A lone tryptophan sits in a loop between helices of the target, a bacterial CarD-like/TRCF RNAP-interacting domain-containing protein. The neighboring helices carry leucines and isoleucines among charged and polar side chains.

The target sequence is: MRVTKDAMVALGYGKYFRADHIVGLVPIEEGRGPGQRTYVYVEGHGAPVVASRSESAILRDMVETPREITRAREQHHLLADILDSVKNLDPTLRSIIRSQGQWDLTRLEEQIMDLLEEVES

The starting design, a three-helix minibinder of 63 residues, is: SLKEEVAKYMKDLFKSLAKKIVKYLGKSGDYEKILEKFLKELDEADMDDYIDIFIDYLNKIFQ

Predicted complex (target, then binder):
Amino acid sequence: MRVTKDAMVALGYGKYFRADHIVGLVPIEEGRGPGQRTYVYVEGHGAPVVASRSESAILRDMVETPREITRAREQHHLLADILDSVKNLDPTLRSIIRSQGQWDLTRLEEQIMDLLEEVES
Amino acid sequence: SLKEEVAKYMKDLFKSLAKKIVKYLGKSGDYEKILEKFLKELDEADMDDYIDIFIDYLNKIFQ
């Protein structure tokens, strides 16, 4: 289970905090009305923040889903395949392309590598 | 000519790669609209612009 980075989590009551700054969730057991409430402990806060959401709802919003992990893998696989296709163009064809003067497949390869690094993050 | 043959090969390659990207990423967002615009731009462009057009496409898709 991974906490998402740079994602904002709604606590209810108009309160939003970064998922990676939430250090604890404790359900409020006494006085639970029709809505479930939670004490949310946030890095740098001296006292917990009251949320109008249950601890499980907040936790679900804090973590990456398996679908998001699968999508990142698919993007990485796709970009890697495209990079491979460009790098593995017939060497004679690559030489001819370079000799035409204004085409530089290296620039394309570098852009794809930059995108691969972004997807990995 | 050789230049024209290279241009056709690279255009066909970039079209194939662009279509593969949208097929793989699915129908989320405006991916299909970005692909359509790219295909039109590539068909109207001179060979010297193909790489820049494809790089712009990648940046729009993968933001």

That tryptophan is the target's W103, and every replacement below is made in the binder. All structures are computed, and the changes in binding are predictions that no experiment has checked.

## Design 1: K3T, A7S, M10W

Q: The starting design has no reliable placement on the target, so its residues have no assignable contacts. What do K3T, A7S and M10W do in helix 1?

A: Predicted binding is weaker, and the placement stays uncertain. Threonine and serine favor helices less than the residues they replace, which may contribute, but their effects cannot be separated from the tryptophan's.

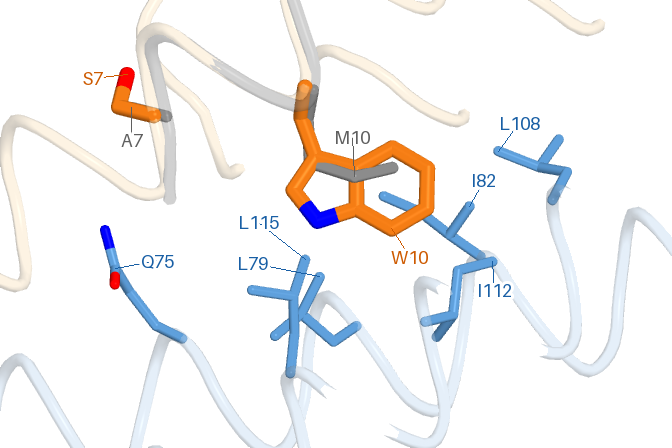
M10W and A7S near target Q75, L79, I82, L108, I112 and L115, with the old binder laid onto the new pose, old side chains in gray, new ones in orange and target residues in blue. In every panel, a dashed line is a polar contact in that particular model; the text counts only contacts that most of the models share.

## Design 2: I21D, S28Q

Q: Binder I21 lies in helix 1 and S28 in the following loop, both without known partners. How does I21D with S28Q fare?

A: The pair is expected to reduce affinity. No dependable binding mode appears, and aspartate, charged and a poor helix former, may unsettle helix 1.

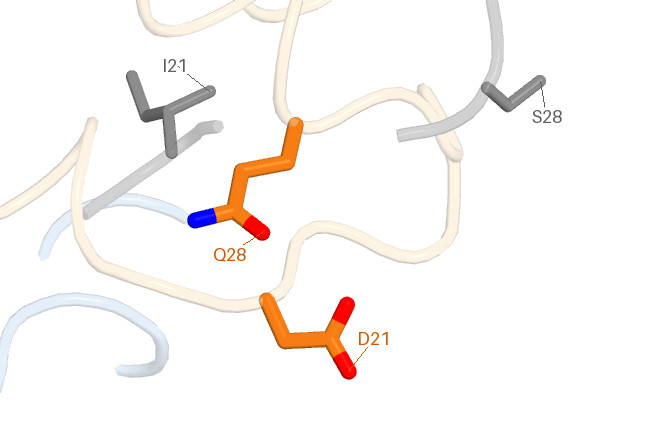
I21D and S28Q, with the old binder laid onto the new pose and no target residue near enough to draw.

## Design 3: N59G

Q: What if N59G removes a helix 3 side chain whose contacts are undefined?

A: Predicted binding is about the same, so the replacement is not kept. G59 makes no consistent contact with the target.

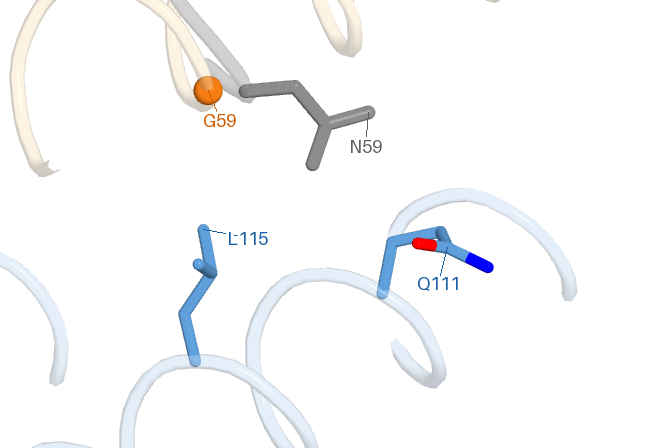
N59G beside target Q111 and L115.

## Design 4: L25V

Q: Binder L25, late in helix 1, also has no established partner. Does shortening it through L25V matter?

A: Expected affinity hardly moves, and leucine stays. The binder's position remains unresolved, so contacts offer no explanation.

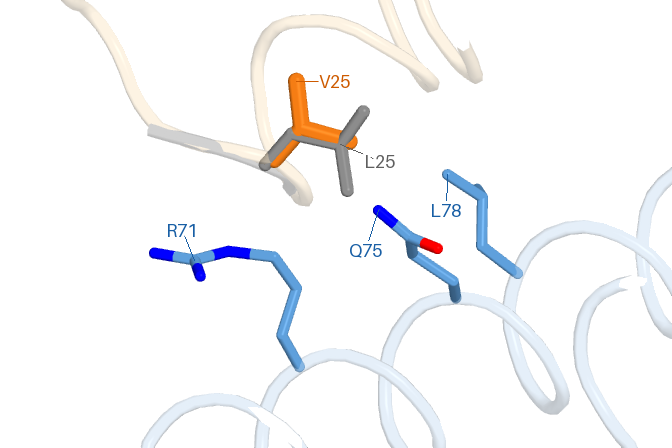
L25V beside target R71, Q75 and L78.

## Design 5: L58W

Q: L58W puts a large ring into helix 3, where the leucine has no assignable contacts. What follows?

A: This replacement is expected to reduce affinity. The model still cannot place the binder with confidence, so crowding by the ring is only a possibility.

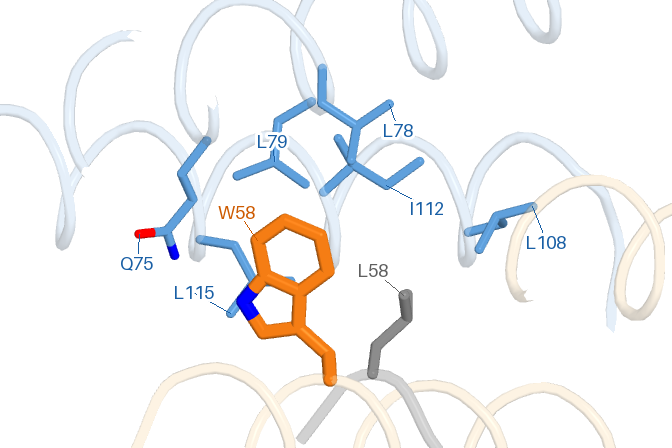
L58W among target Q75, L78, L79, L108, I112 and L115.

## Design 6: M47I, I51W

Q: M47I adds branching and I51W adds bulk, at helix 3 positions without defined partners. How does this design compare with the start?

A: Its predicted binding is weaker. No trustworthy interface emerges, and either replacement could be responsible.

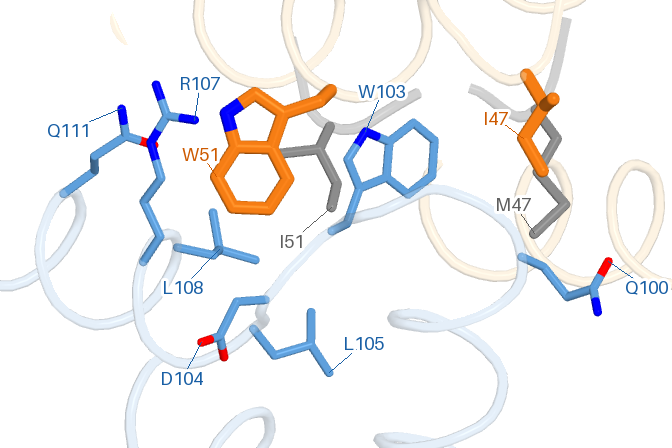
I51W and M47I near target Q100, W103, D104, L105 and L108.

## Design 7: M10W, D52Y

Q: Neither binder M10 in helix 1 nor D52 in helix 3 has a known contact. What comes of combining M10W with D52Y?

A: Expected affinity falls, with the docking still uncertain. Both designs containing M10W do worse, which hints at excess bulk, although neither tests it alone.

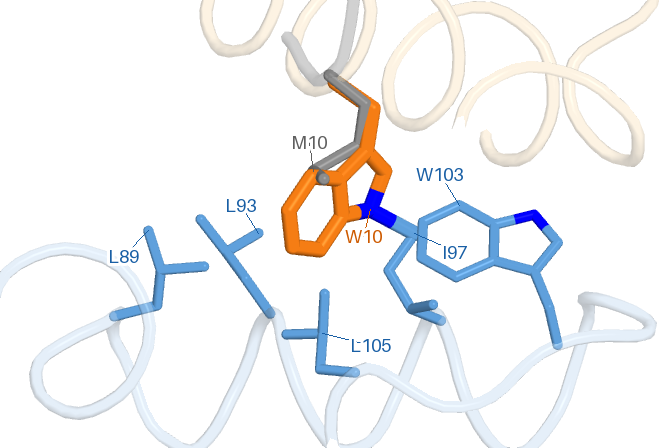
M10W near target L89, L93, I97, W103 and L105.

## Design 8: I55R

Q: What happens when I55R gives a positive charge to a hydrophobic helix 3 position whose partners are unknown?

A: Predicted binding is weaker. Losing a nonpolar surface may be the cost, but there is no reliable pose to support that inference.

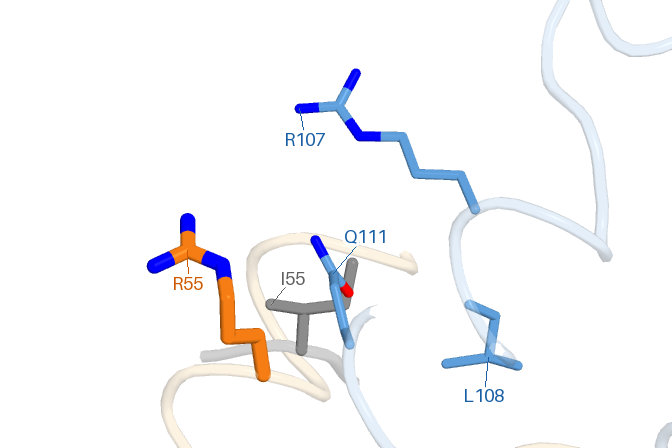
I55R beside target R107, L108 and Q111.

## Design 9: L25Q, Y50K

Q: L25Q in helix 1 and Y50K in helix 3 bring more polar side chains to positions with no assigned contacts. Which way does the prediction go?

A: They are expected to reduce affinity, leaving the start as the best design so far. Placement remains unsettled, and poorer hydrophobic packing is only a guess at the cause.

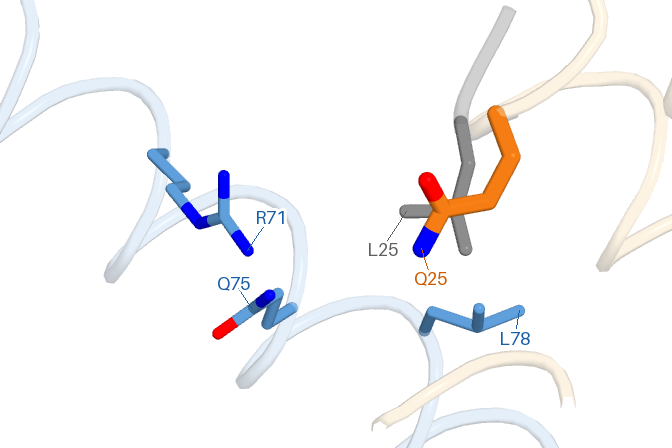
L25Q beside target R71, Q75 and L78.

## Design 10: I21V, Y24E

Q: Binder I21 and Y24 lie a turn apart in helix 1, again without defined partners. What is the effect of I21V with Y24E?

A: Predicted binding is stronger, and both are carried forward. The binder now takes a definite position, with V21 and E24 resting against target L78. The smaller side chains may let helix 1 settle beside that leucine, since even glutamate has a nonpolar stem, but neither earns the credit alone.

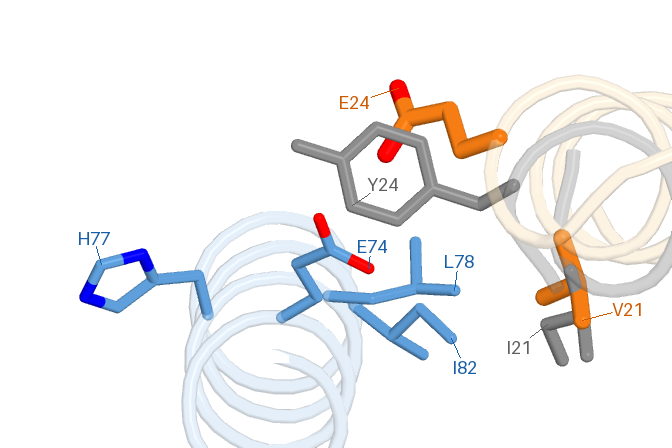
Y24E and I21V near target E74, H77, L78 and I82.

## Design 11: D48I, L58V

Q: In helix 3 of the best design so far, D48 has a backbone hydrogen bond with target W103, and L58 lies against target I112 and L115. What do D48I and L58V do?

A: Expected affinity drops, and the binder loses its reliable placement. Valine may reach less far than leucine, or the start of the helix may miss its aspartate, whose negative charge generally suits that location.

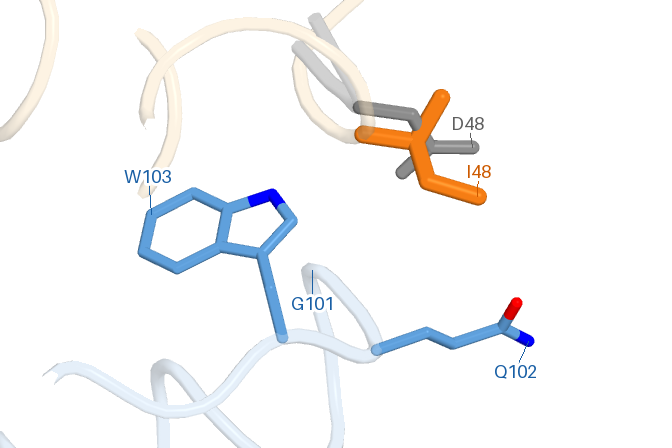
D48I beside target G101, Q102 and W103.

## Design 12: D48S, L58M

Q: Starting from those same contacts with target W103, I112 and L115, D48S keeps a polar side chain and L58M a long hydrophobic one. How do they fare?

A: Predicted binding is weaker here too, and the pose again becomes uncertain. Aspartate's charge, leucine's shape or both may matter, and both residues stay.

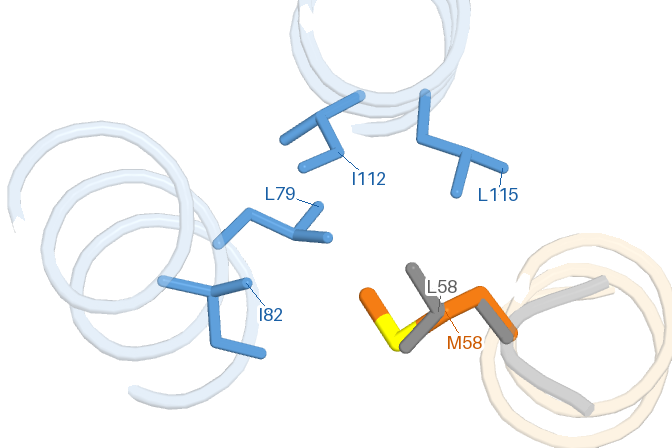
L58M among target L79, I82, I112 and L115.

## Design 13: M47S

Q: Binder M47, at the start of helix 3, touches target Q100 and W103 and has a backbone hydrogen bond with the latter. What does M47S bring?

A: It is expected to enhance affinity greatly, and it is kept. S47 retains the backbone bond while giving up methionine's packing, and binder K3, A7 and V6 gain contact with W103. Methionine probably occupied room that helix 1 needs to close around the tryptophan.

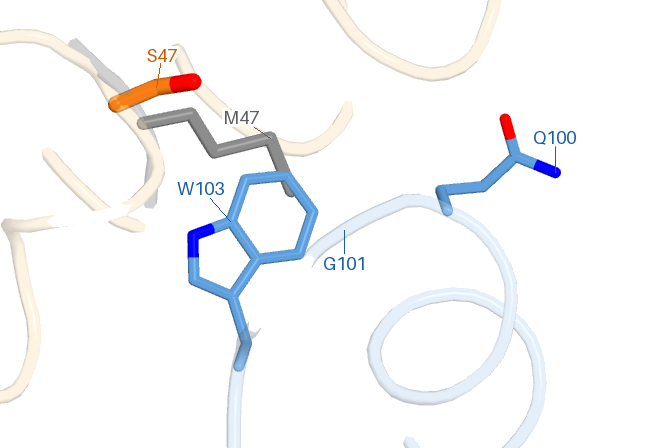
M47S beside target Q100, G101 and W103.

## Design 14: V6A, N59K

Q: Binder V6 in helix 1 contacts target I97 and W103, while N59 in helix 3 only grazes target L115. What about V6A with N59K?

A: Predicted binding is stronger, making this the best design so far. A6 keeps the W103 contact but not I97, and K59 hydrogen bonds to target Q111. Elsewhere, binder L17 gains target I82, while binder L13 and I51 lose target L89 and D104, respectively. Lysine's reach, a closer fit at the tryptophan or both could explain the gain.

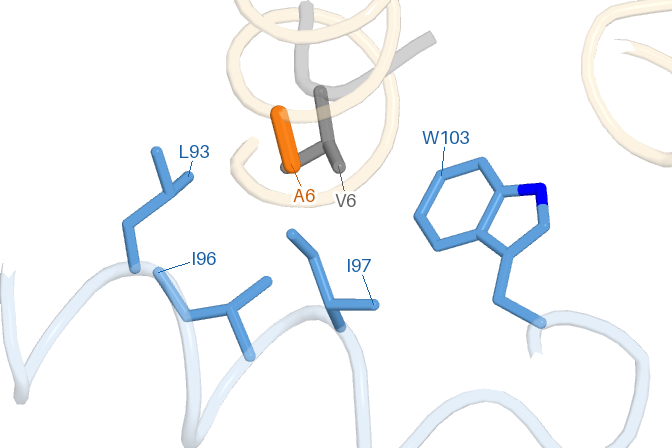
V6A near target L93, I96, I97 and W103.

## Design 15: Y9F, M10L, L17K

Q: Along binder helix 1, Y9 meets target L89 and L93, M10 meets I97 and W103, and L17 meets I82 and S85. What results from Y9F, M10L and L17K?

A: Together they are expected to enhance affinity, and all are carried forward. F9 and L10 keep the same partners. K17 still lies against I82, and it forms a salt bridge with target D81 and a hydrogen bond to S85. Binder L2 also gains target Q100, and I51 regains D104.

Lysine plausibly suits this mixed surface because it has a nonpolar stem and a charged tip, while phenylalanine spares the leucines a hydroxyl group. The individual contributions remain unknown.

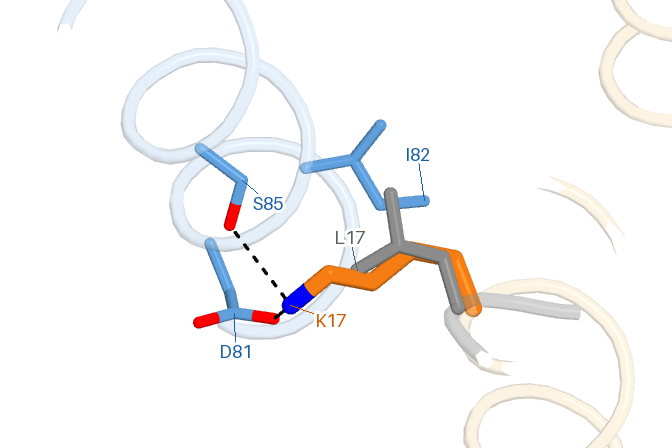
L17K beside target D81, I82 and S85.

## Design 16: L2Y, V21W, L58V

Q: In binder helix 1, L2 contacts target Q100 and V21 brushes L78 and I82, while L58 in helix 3 rests on target I112. How do L2Y, V21W and L58V change things?

A: Predicted binding is far weaker, and none is kept. Y2 shifts to target I96, W21 leans on L78, and V58 only skims L79 and L115. Binder I51 also loses D104. Losing the I112 contact fits the earlier setbacks involving position 58, though either new ring could also disturb the fit.

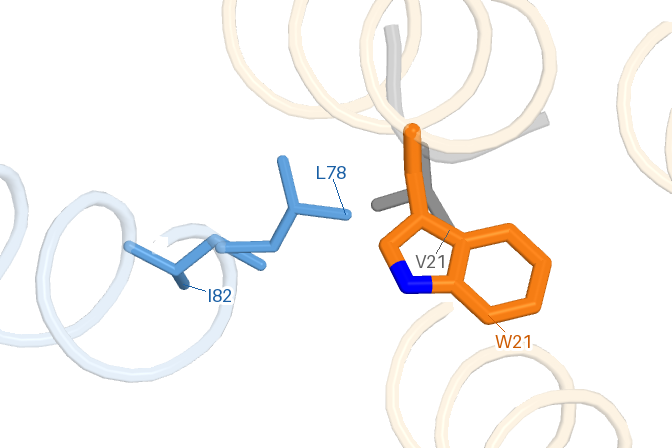
V21W beside target L78 and I82.

## Design 17: S16K, E41A, D46P

Q: Binder S16 in helix 1, E41 in helix 2 and D46 in a loop have no persistent target contacts. What do S16K, E41A and D46P do?

A: Expected affinity is essentially unchanged, so they are not adopted. The new residues likewise make no lasting contact, which probably explains the result, although binder F54 loses its contact with target L108.

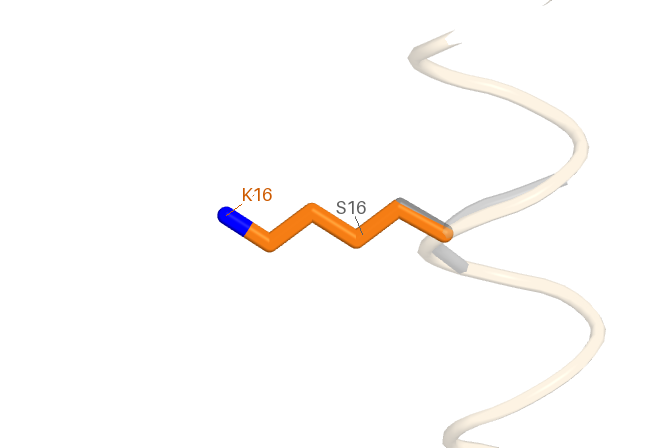
S16K, with no target residue near enough to draw.

## The resulting binder

The overall best is design 15, with predicted binding far stronger than the start's and a confidently modeled interface. It carries V6A, Y9F, M10L, L17K, I21V, Y24E, M47S and N59K.

Its sequence is: SLKEEAAKFLKDLFKSKAKKVVKELGKSGDYEKILEKFLKELDEADSDDYIDIFIDYLKKIFQ

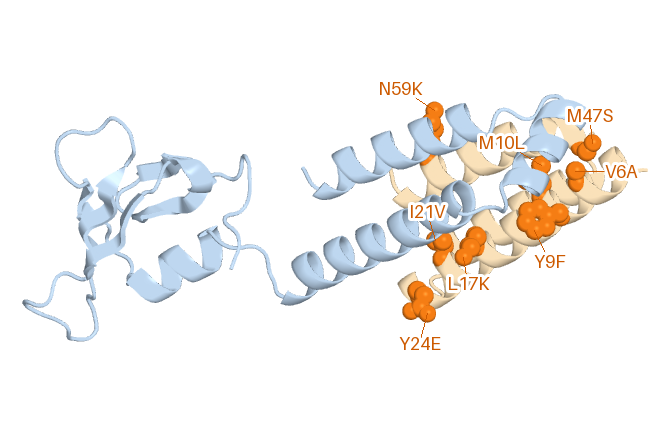
The whole final complex, with the target in pale blue, the binder in pale orange and side chains that differ from the start as orange spheres.

## What this target wants

The predictions favor leaving room around target W103. Binder K3, A6, A7, L10 and I51 surround it, while S47 supplies a backbone hydrogen bond. Serine in place of methionine at 47 is the clearest lesson, because that large predicted gain comes from a single replacement.

Along the target's helices, the models favor hydrophobic partners: binder F9 for target L89 and L93, F14, F54 and I55 for L108, L58 for I112, and F62 for L78 and L79. Charged side chains suit the polar residues nearby, with binder K17 and K20 pairing with target D81, D52 with R107, and K59 with Q111. Several of these roles rest on the final model alone.

The predictions disfavor tryptophan at binder position 58 and arginine at 55, each tried alone in the starting design. Combined replacements argue more tentatively against tryptophan at 10, aspartate or tryptophan at 21, and giving up D48 or L58. Overall, they favor small residues at 6 and 47, moderately sized hydrophobic ones at 10, 55 and 58, and lysines at 17 and 59 that can reach the target's polar side chains.